# Minibinder design against an (S)-ureidoglycine aminohydrolase cupin domain-containing protein from Alphaproteobacteria

Target sequence: MGEPFFQRVPAAVAGLPLDGYVRPRGFTVASGDPQCRNWRHYLAEEDGVMTSSGLWESTEGAFAFRFEHWEFFHVISGVVVVTPEGGEPMTLRAGDALVMEPGFTGRWEVVETMLKHYVTRLRV

Starting binder sequence: MSIREKLLKLAEEMKKGKPSMSPEEILEYLNELEKEIDKSEDAKDFIIYMLLALLQQRAKEAIKEERARKQ

Backbone model:
Amino acid sequence: MGEPFFQRVPAAVAGLPLDGYVRPRGFTVASGDPQCRNWRHYLAEEDGVMTSSGLWESTEGAFAFRFEHWEFFHVISGVVVVTPEGGEPMTLRAGDALVMEPGFTGRWEVVETMLKHYVTRLRV
Amino acid sequence: MSIREKLLKLAEEMKKGKPSMSPEEILEYLNELEKEIDKSEDAKDFIIYMLLALLQQRAKEAIKEERARKQ
Repeated sequence: MGEPFFQRVPAAVAGLPLDGYVRPRGFTVASGDPQCRNWRHYLAEEDGVMTSSGLWESTEGAFAFRFEHWEFFHVISGVVVVTPEGGEPMTLRAGDALVMEPGFTGRWEVVETMLKHYVTRLRV
Repeated sequence: MSIREKLLKLAEEMKKGKPSMSPEEILEYLNELEKEIDKSEDAKDFIIYMLLALLQQRAKEAIKEERARKQ
């Protein structure tokens, strides 16, 4: 009953609370020493489906990833190169967006400290 | 029992109103478990972190509700 019907998700990190950790979570670091931050503004579960959204930031480095969730993200700033396993690299900059289906694997290379807005969906 | 399985079991217990721990105890347990996960091979499992975040949120909400009833 006290949950809002809508919730603002800011496009910038200024003044936003942090999750309080700076190491990658849910990724394997493949190169460098990237530092990550997460600002989760929305998190809900209904009928076994979790939905979240927020901001995620990573400094330069690279990750090997295996996504077991659905994700849409929109790059706010910086440069990331996403290379699907067996596929062509995709360079994403501010204004670019990508949908990643469950089972998507590959390499996530942060060339310039990047910030993204994300929405995730996961059946648990 | 795996960490994922432990978290799913706790989630079910909280839904059914049967957890043996208070909301404050659950939150403390989850916060400490988060530190252990960060140091382990489970740190690469995104699903574990999503479950952890959900349960931490539920525990915090329960604490707020208890305090509101006592006001």

None of these binders has been made or tested, so every structure and binding effect is a prediction.

## Trial 1: R4H

R4H is predicted to bind worse than the starting design, which remains the current lead. R4, in the binder's first helix, forms a salt bridge with target E68. Histidine is shorter and mostly uncharged, so it is probably a poor partner for that carboxylate. The mutant cannot be placed reliably on the target, leaving its contacts unknown.

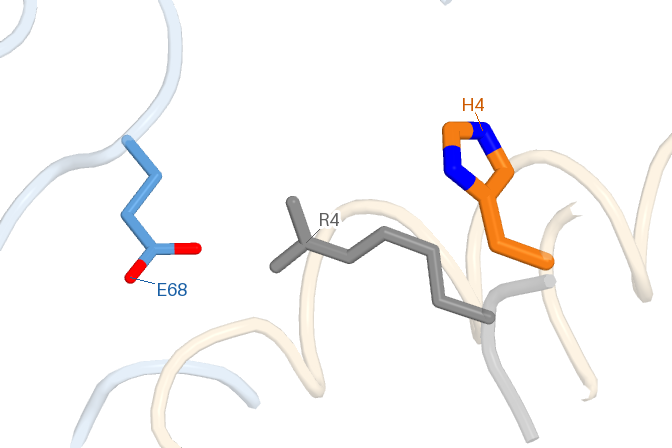
R4H near target E68, with the old side chain in gray, the new one in orange and the target in blue. Each close-up shows one of several predicted models, with close polar atoms joined by dashes; the discussion ignores those that don't recur across predictions.

## Trial 2: K44L/I47L/L51A

K44L/I47L/L51A is expected to be a much weaker binder and is dropped. In the current lead, loop residue K44 grazes target G26, F27 and T28. In helix 3, I47 packs against target E68 and L122, and L51 against target V124. Shrinking L51 could remove useful hydrophobic surface, but the modelled binding mode is too uncertain to single out a cause.

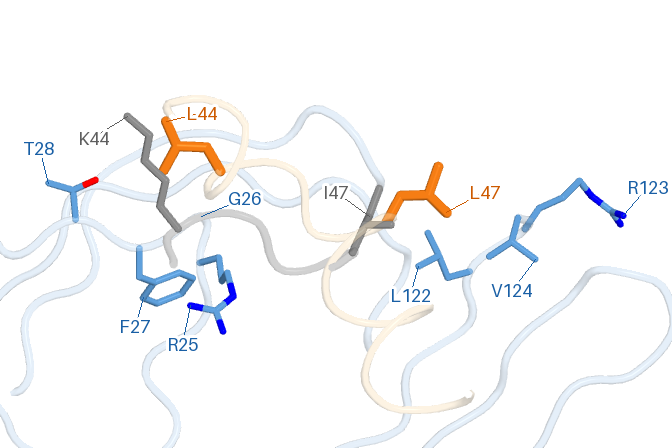
I47L and K44L with target R25 to T28 and L122 to V124.

## Trial 3: K16F/A43R/I47T/Y49D

K16F/A43R/I47T/Y49D is predicted to bind better and becomes the current lead. In helix 3, D49 still lies against target R25, as the tyrosine did, and adds salt bridges to target R25 and R40. T47 stays against target L122 while its hydroxyl hydrogen-bonds to target E68. Both now offer polar groups to charged neighbors, a plausible source of the gain.

In the loop, R43 keeps the backbone hydrogen bond to target G26 and packs against target R23 despite their like charges. Position 16 makes no lasting contact before or after. Binder K44 also settles onto target F27 and T28, and L51 onto target M50. The mutations arrive together, so they share the credit.

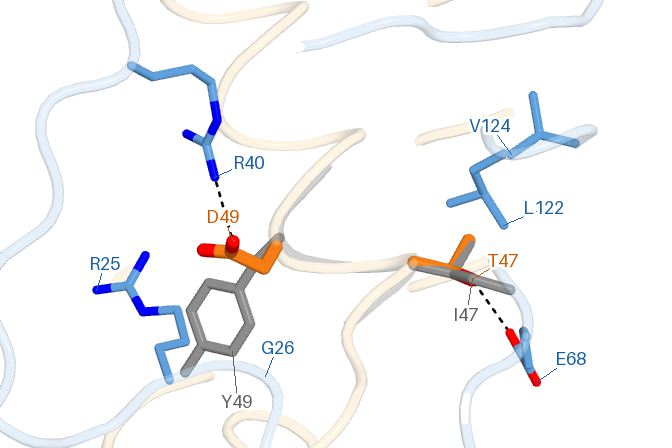
I47T and Y49D among target R25, G26, R40, E68, L122 and V124.

## Trial 4: A11F

A11F is predicted to be helpful and is carried forward. The alanine in helix 1 has no steady contact with the target, whereas the phenylalanine reaches target E45 and V124. The ring probably fills unused space, covering the valine and the nonpolar stem of the glutamate.

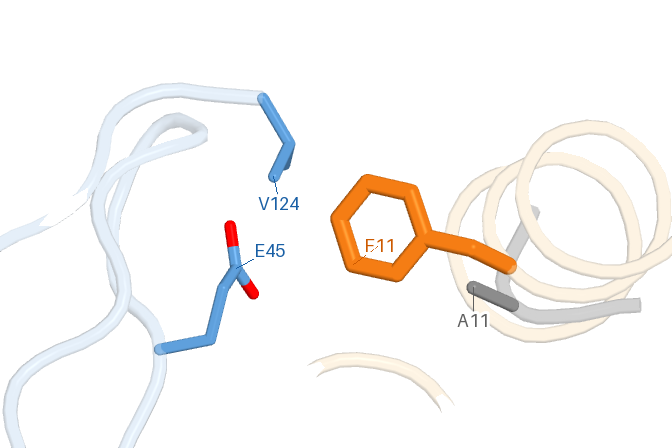
A11F beside target E45 and V124.

## Trial 5: K39E/E41D/K44S

K39E/E41D/K44S is predicted to be harmless but no improvement, so the current lead stays. Binder positions 39, in helix 2, and 41, in the loop, stay off the target. S44 keeps the lysine's contact with target T28 but loses the one with F27, and binder R43 sits near the like-charged target R23. A long, positive side chain appears unnecessary at position 44.

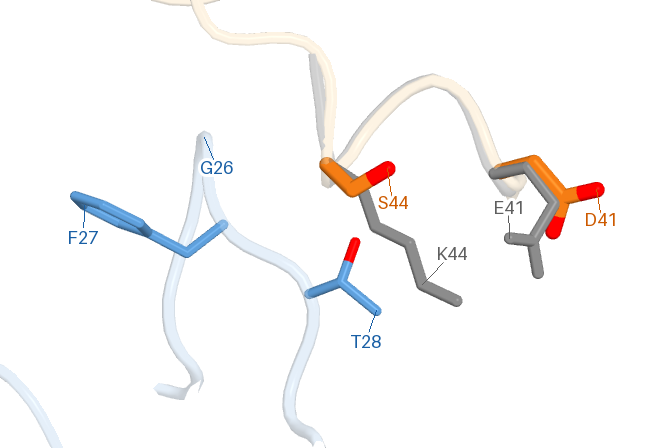
K44S and E41D with target G26, F27 and T28.

## Trial 6: R43G/A53I/Q57K

The R43G/A53I/Q57K variant is expected to be a weaker binder and is set aside. In the current lead, R43 packs against target R23 and R25 and hydrogen-bonds to the backbone of target R23 and G26. Glycine only brushes R23 and may make the loop more flexible.

In helix 3, K57 loses the glutamine's hydrogen bond to the backbone of target L43, and I53, though larger than alanine, still makes only glancing contacts. Binder D38 gains a salt bridge to target R23, while L51 leaves target M50. The losses at positions 43 and 57 could each contribute.

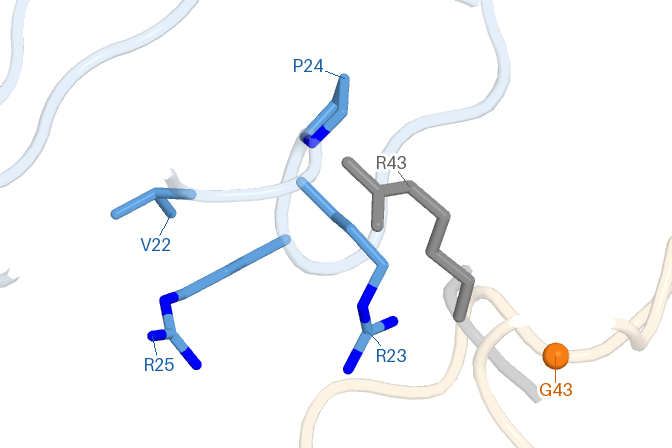
R43G alongside target V22, R23, P24 and R25.

## Trial 7: D38E/A53S/R58Y

D38E/A53S/R58Y is predicted to bind worse and is not kept. In helix 2, the longer E38 pairs with target R23 in place of R25. In helix 3, S53 gains a hydrogen bond to target R40, while Y58 reduces the arginine's salt bridge with target E45 to a hydrogen bond.

Elsewhere, binder R4 loses its bridge to target E68, K44 trades packing on target F27 and T28 for a backbone bond to G26, and F46 picks up target R25 and F67. The new contacts apparently fail to replace the original charge pairs.

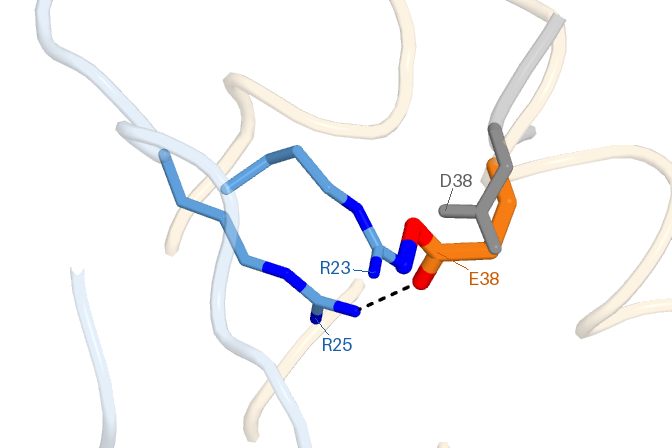
D38E with target R23 and R25.

## Trial 8: R4S

R4S is predicted to be harmful, and the current lead keeps its arginine. Serine makes no steady target contact, so the salt bridge to target E68 disappears, although binder L54 gains contact with target A44. Together with R4H, this suggests that position 4 needs both reach and positive charge.

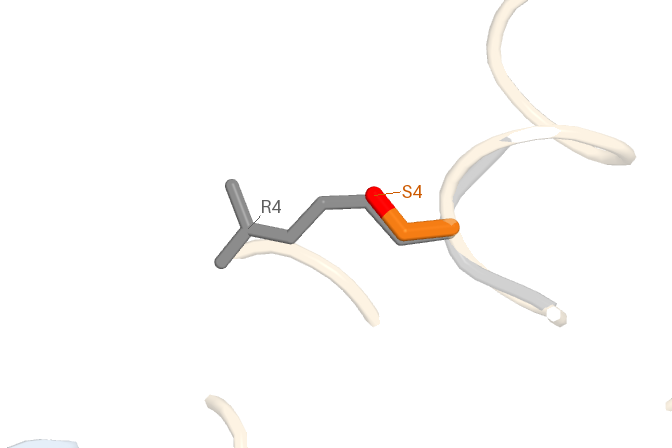
R4S, with the old binder laid onto the new pose and no target residue close enough to draw.

## Trial 9: R43G/M50F/L54H

R43G/M50F/L54H is predicted to bind far worse and is discarded. G43 again gives up the arginine's packing and hydrogen bonds. In helix 3, F50 keeps target L122 but moves from target M50 toward H69 and T120. H54 still meets target L43 and M50 but loses E45.

Binder F46 shifts from target T120 to F67, K44 leaves target F27, and F11 gains target M50. Rigid rings at 50 and 54 may suit this largely nonpolar patch less well than aliphatic chains, though their effect cannot be separated from that of R43G.

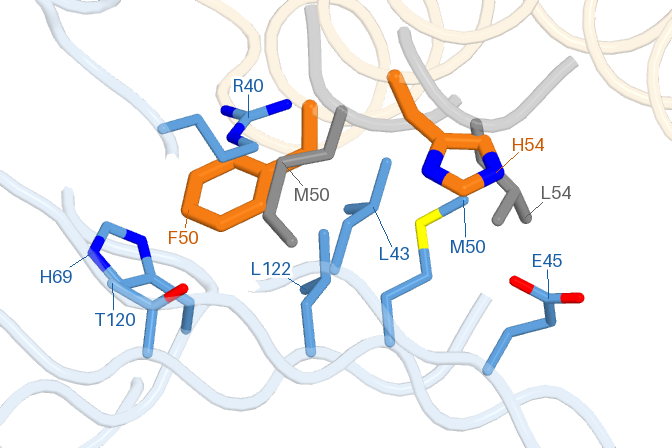
M50F and L54H against target R40, L43, E45, M50, H69, T120 and L122.

## Trial 10: L8I/E12Y/K44S

L8I/E12Y/K44S is expected to be a stronger binder and takes over as the current lead. In helix 1, I8 only grazes target V124, as the leucine did, and Y12 adds a faint touch on the same residue. S44 retains the loop's packing against target F27 and T28, and binder L54 gains target A44.

These small shifts do not clearly explain the gain. K44S was also in the neutral trial 5, which hints that the helix 1 mutations matter, but neither is tried alone.

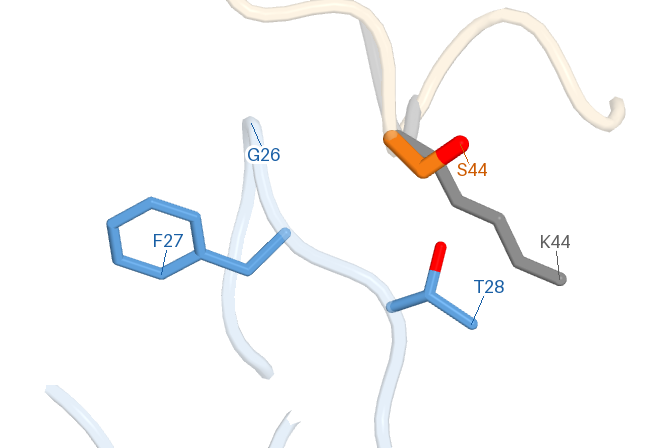
K44S next to target G26, F27 and T28.

## Trial 11: K64R

With K64R, predicted binding is about the same, and the mutation is not adopted. The swap preserves the charge at a helix 3 position that makes no steady target contact. Binder R58 gains packing against target E45, with no evident benefit.

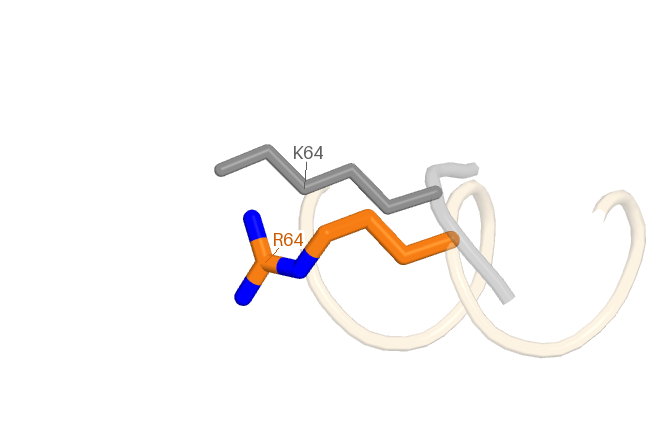
K64R, with no target residue close enough to draw.

## Trial 12: R4P/R43Q/M50I

R4P/R43Q/M50I is expected to be a far weaker binder, so the current lead stands. P4 loses the bridge to target E68 and may distort helix 1. Q43 loses the arginine's hold on target R23, P24 and G26. Binder M50 spreads across target L43, M50, T51, S52 and L122, whereas the shorter, branched isoleucine reaches only target M50.

Binder T47 also loses its hydrogen bond to target E68, K15 its packing on target E45, and L54 its contact with target A44. A new backbone hydrogen bond from binder I37 to target R23 seems little compensation for such widespread losses.

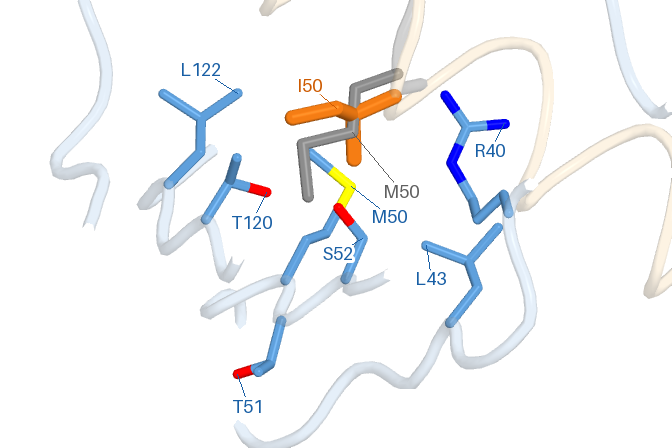
M50I amid target R40, L43, M50, T51, S52, T120 and L122.

## Trial 13: A68F

A68F is predicted to leave binding essentially unchanged and is not retained. Near the end of helix 3, neither side chain engages the target, and added packing of binder R58 on target E45 brings no clear benefit. Unlike at position 11, the ring seems to have nothing within reach.

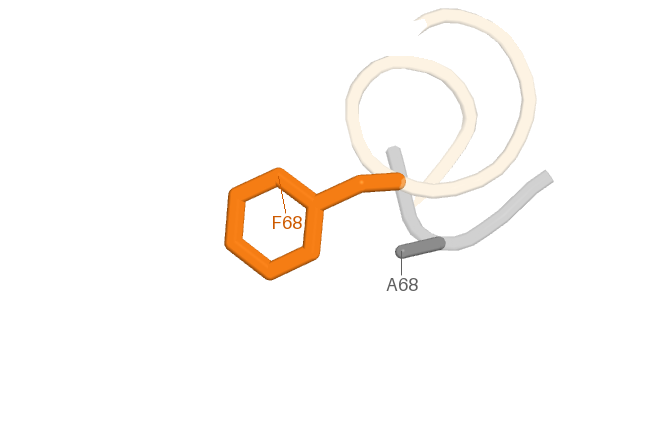
A68F, with no target residue near enough to be shown.

## Trial 14: D38S

D38S is predicted to be harmful and is left out. Serine cannot form the aspartate's salt bridge with target R25. Binder E34 also loses its bridge and packing to R25, and R43 its backbone bond to target G26, while S44 bonds to G26 and F46 meets R25. D38 therefore seems to help hold this flexible target arginine where other binder residues can use it.

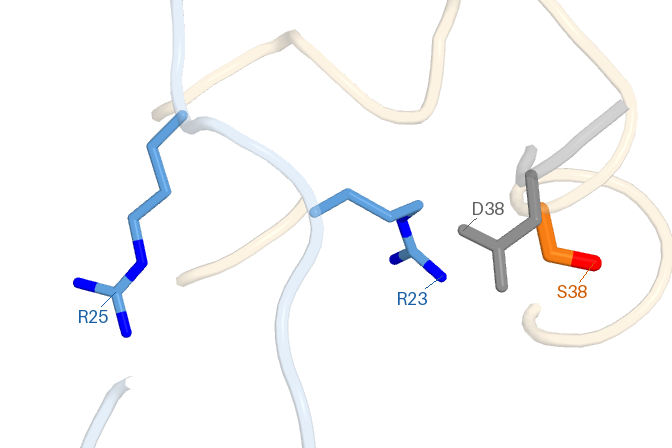
D38S near target R23 and R25.

## Trial 15: S44R/A53E/R58N

S44R/A53E/R58N is predicted to bind much worse and is not carried forward. R44 replaces the serine's packing on target F27 and T28 with a hydrogen bond to T28. E53 turns the alanine's contact with target R40 into a salt bridge and also touches target L43. N58 loses the bridge to target E45, and binder F46 comes away from target T120 and L122. The lost bridge and packing probably outweigh the new charge pair.

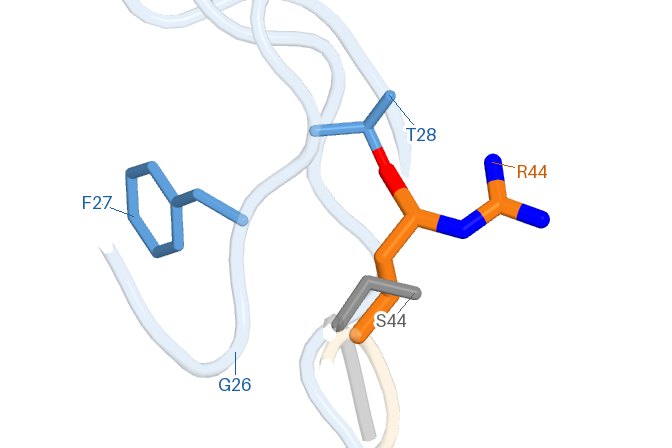
S44R with target G26, F27 and T28.

## Trial 16: Q57T

Q57T is expected to make a weaker binder, so the glutamine stays. Its amide hydrogen-bonds to the backbone of target L43, which threonine only skims, probably because it is too short. Binder L54 also loses target A44, while R58 gains packing on target E45.

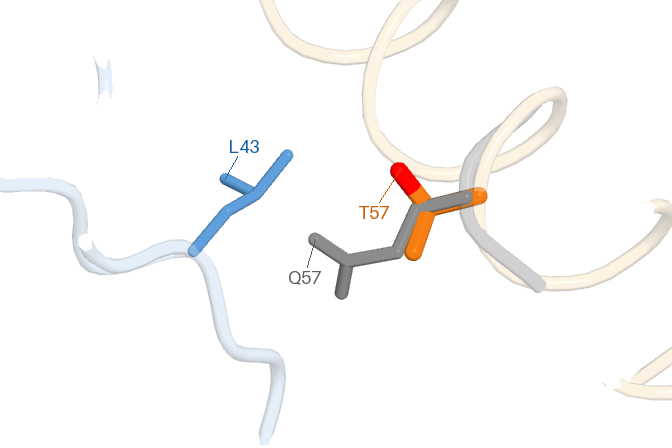
Q57T beside target L43.

## Trial 17: Y12L/S44Q/F46W/L54T

Y12L/S44Q/F46W/L54T is predicted to bind far worse, leaving the current lead in place. F46, in helix 3, packs against target G26, H69, T120 and L122, but the bulkier tryptophan keeps only H69, to which it also hydrogen-bonds. L54 covers target L43, A44, E45 and M50, of which threonine keeps only M50.

L12 loses the faint touch on target V124, and binder E34 stops packing on target R25. Q44 adds hydrogen bonds to target G26 and T28, and Q57 packs on target L43, but these gains apparently cannot offset the reduced coverage at 46 and 54.

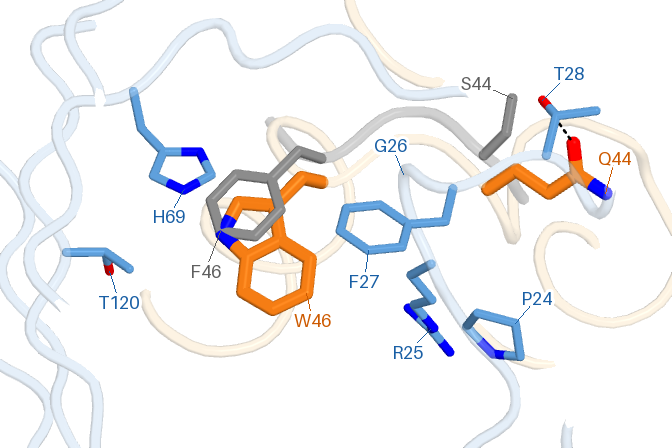
F46W and S44Q with target P24 to T28, H69 and T120.

## Trial 18: R4A/K15I/R43P/F46I

R4A/K15I/R43P/F46I is expected to be a much weaker binder and is dropped. A4 loses the salt bridge to target E68, and I15, in helix 1, loses the one to target E45. P43, which has no backbone NH to donate, gives up the arginine's contacts and merely brushes target T28. I46 retains only target H69, and binder E34 lets go of target R25. Any of these losses could contribute.

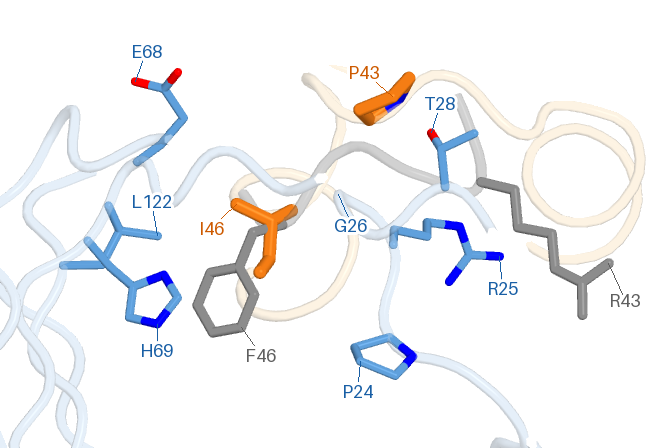
F46I and R43P with target P24, R25, G26, T28, E68, H69 and L122.

## Final design

The best design is the one from trial 10, carrying L8I/A11F/E12Y/K16F/A43R/K44S/I47T/Y49D. It is predicted to bind far better than the start, and its interface is modelled with confidence.

Final binder sequence: MSIREKLIKLFYEMKFGKPSMSPEEILEYLNELEKEIDKSEDRSDFTIDMLLALLQQRAKEAIKEERARKQ

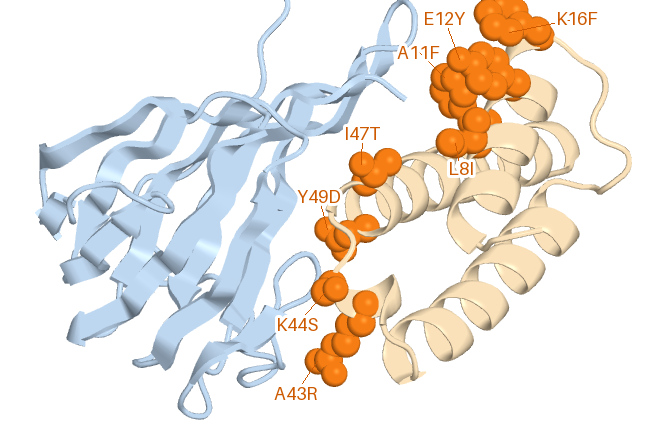
The final complex, with the target in pale blue, the binder in pale orange and side chains that differ from the start as orange spheres.

## What the target wants from a binder

The predictions favor a hydrophobic center on binder helix 3. F46, M50, L51 and L54 cover a target surface that includes L43, M50, H69, T120, L122 and V124, and F11 extends that coverage from helix 1. Shape appears to matter, since both larger and smaller replacements at 46 and 50 occur only in designs predicted to bind much worse, though always alongside other mutations.

Around this center, the predictions favor complementary charges. Binder R4 pairs with target E68, and K15 and R58 with target E45. Binder E34, D38 and D49 gather around target R25, with D49 also reaching target R40. Hydrogen bonds come from binder T47 to target E68 and from Q57 to the backbone of target L43. In the loop, arginine at 43 is favored along target R23 to G26, and serine suffices at 44.

The clearest things to avoid, each supported by a single mutation, are shortening R4 or Q57 and removing the charge of D38. Extra polar contacts bring no predicted gain in designs that also lose existing packing or salt bridges, and the mutations at remote binder positions 39, 41, 64 and 68 make little predicted difference.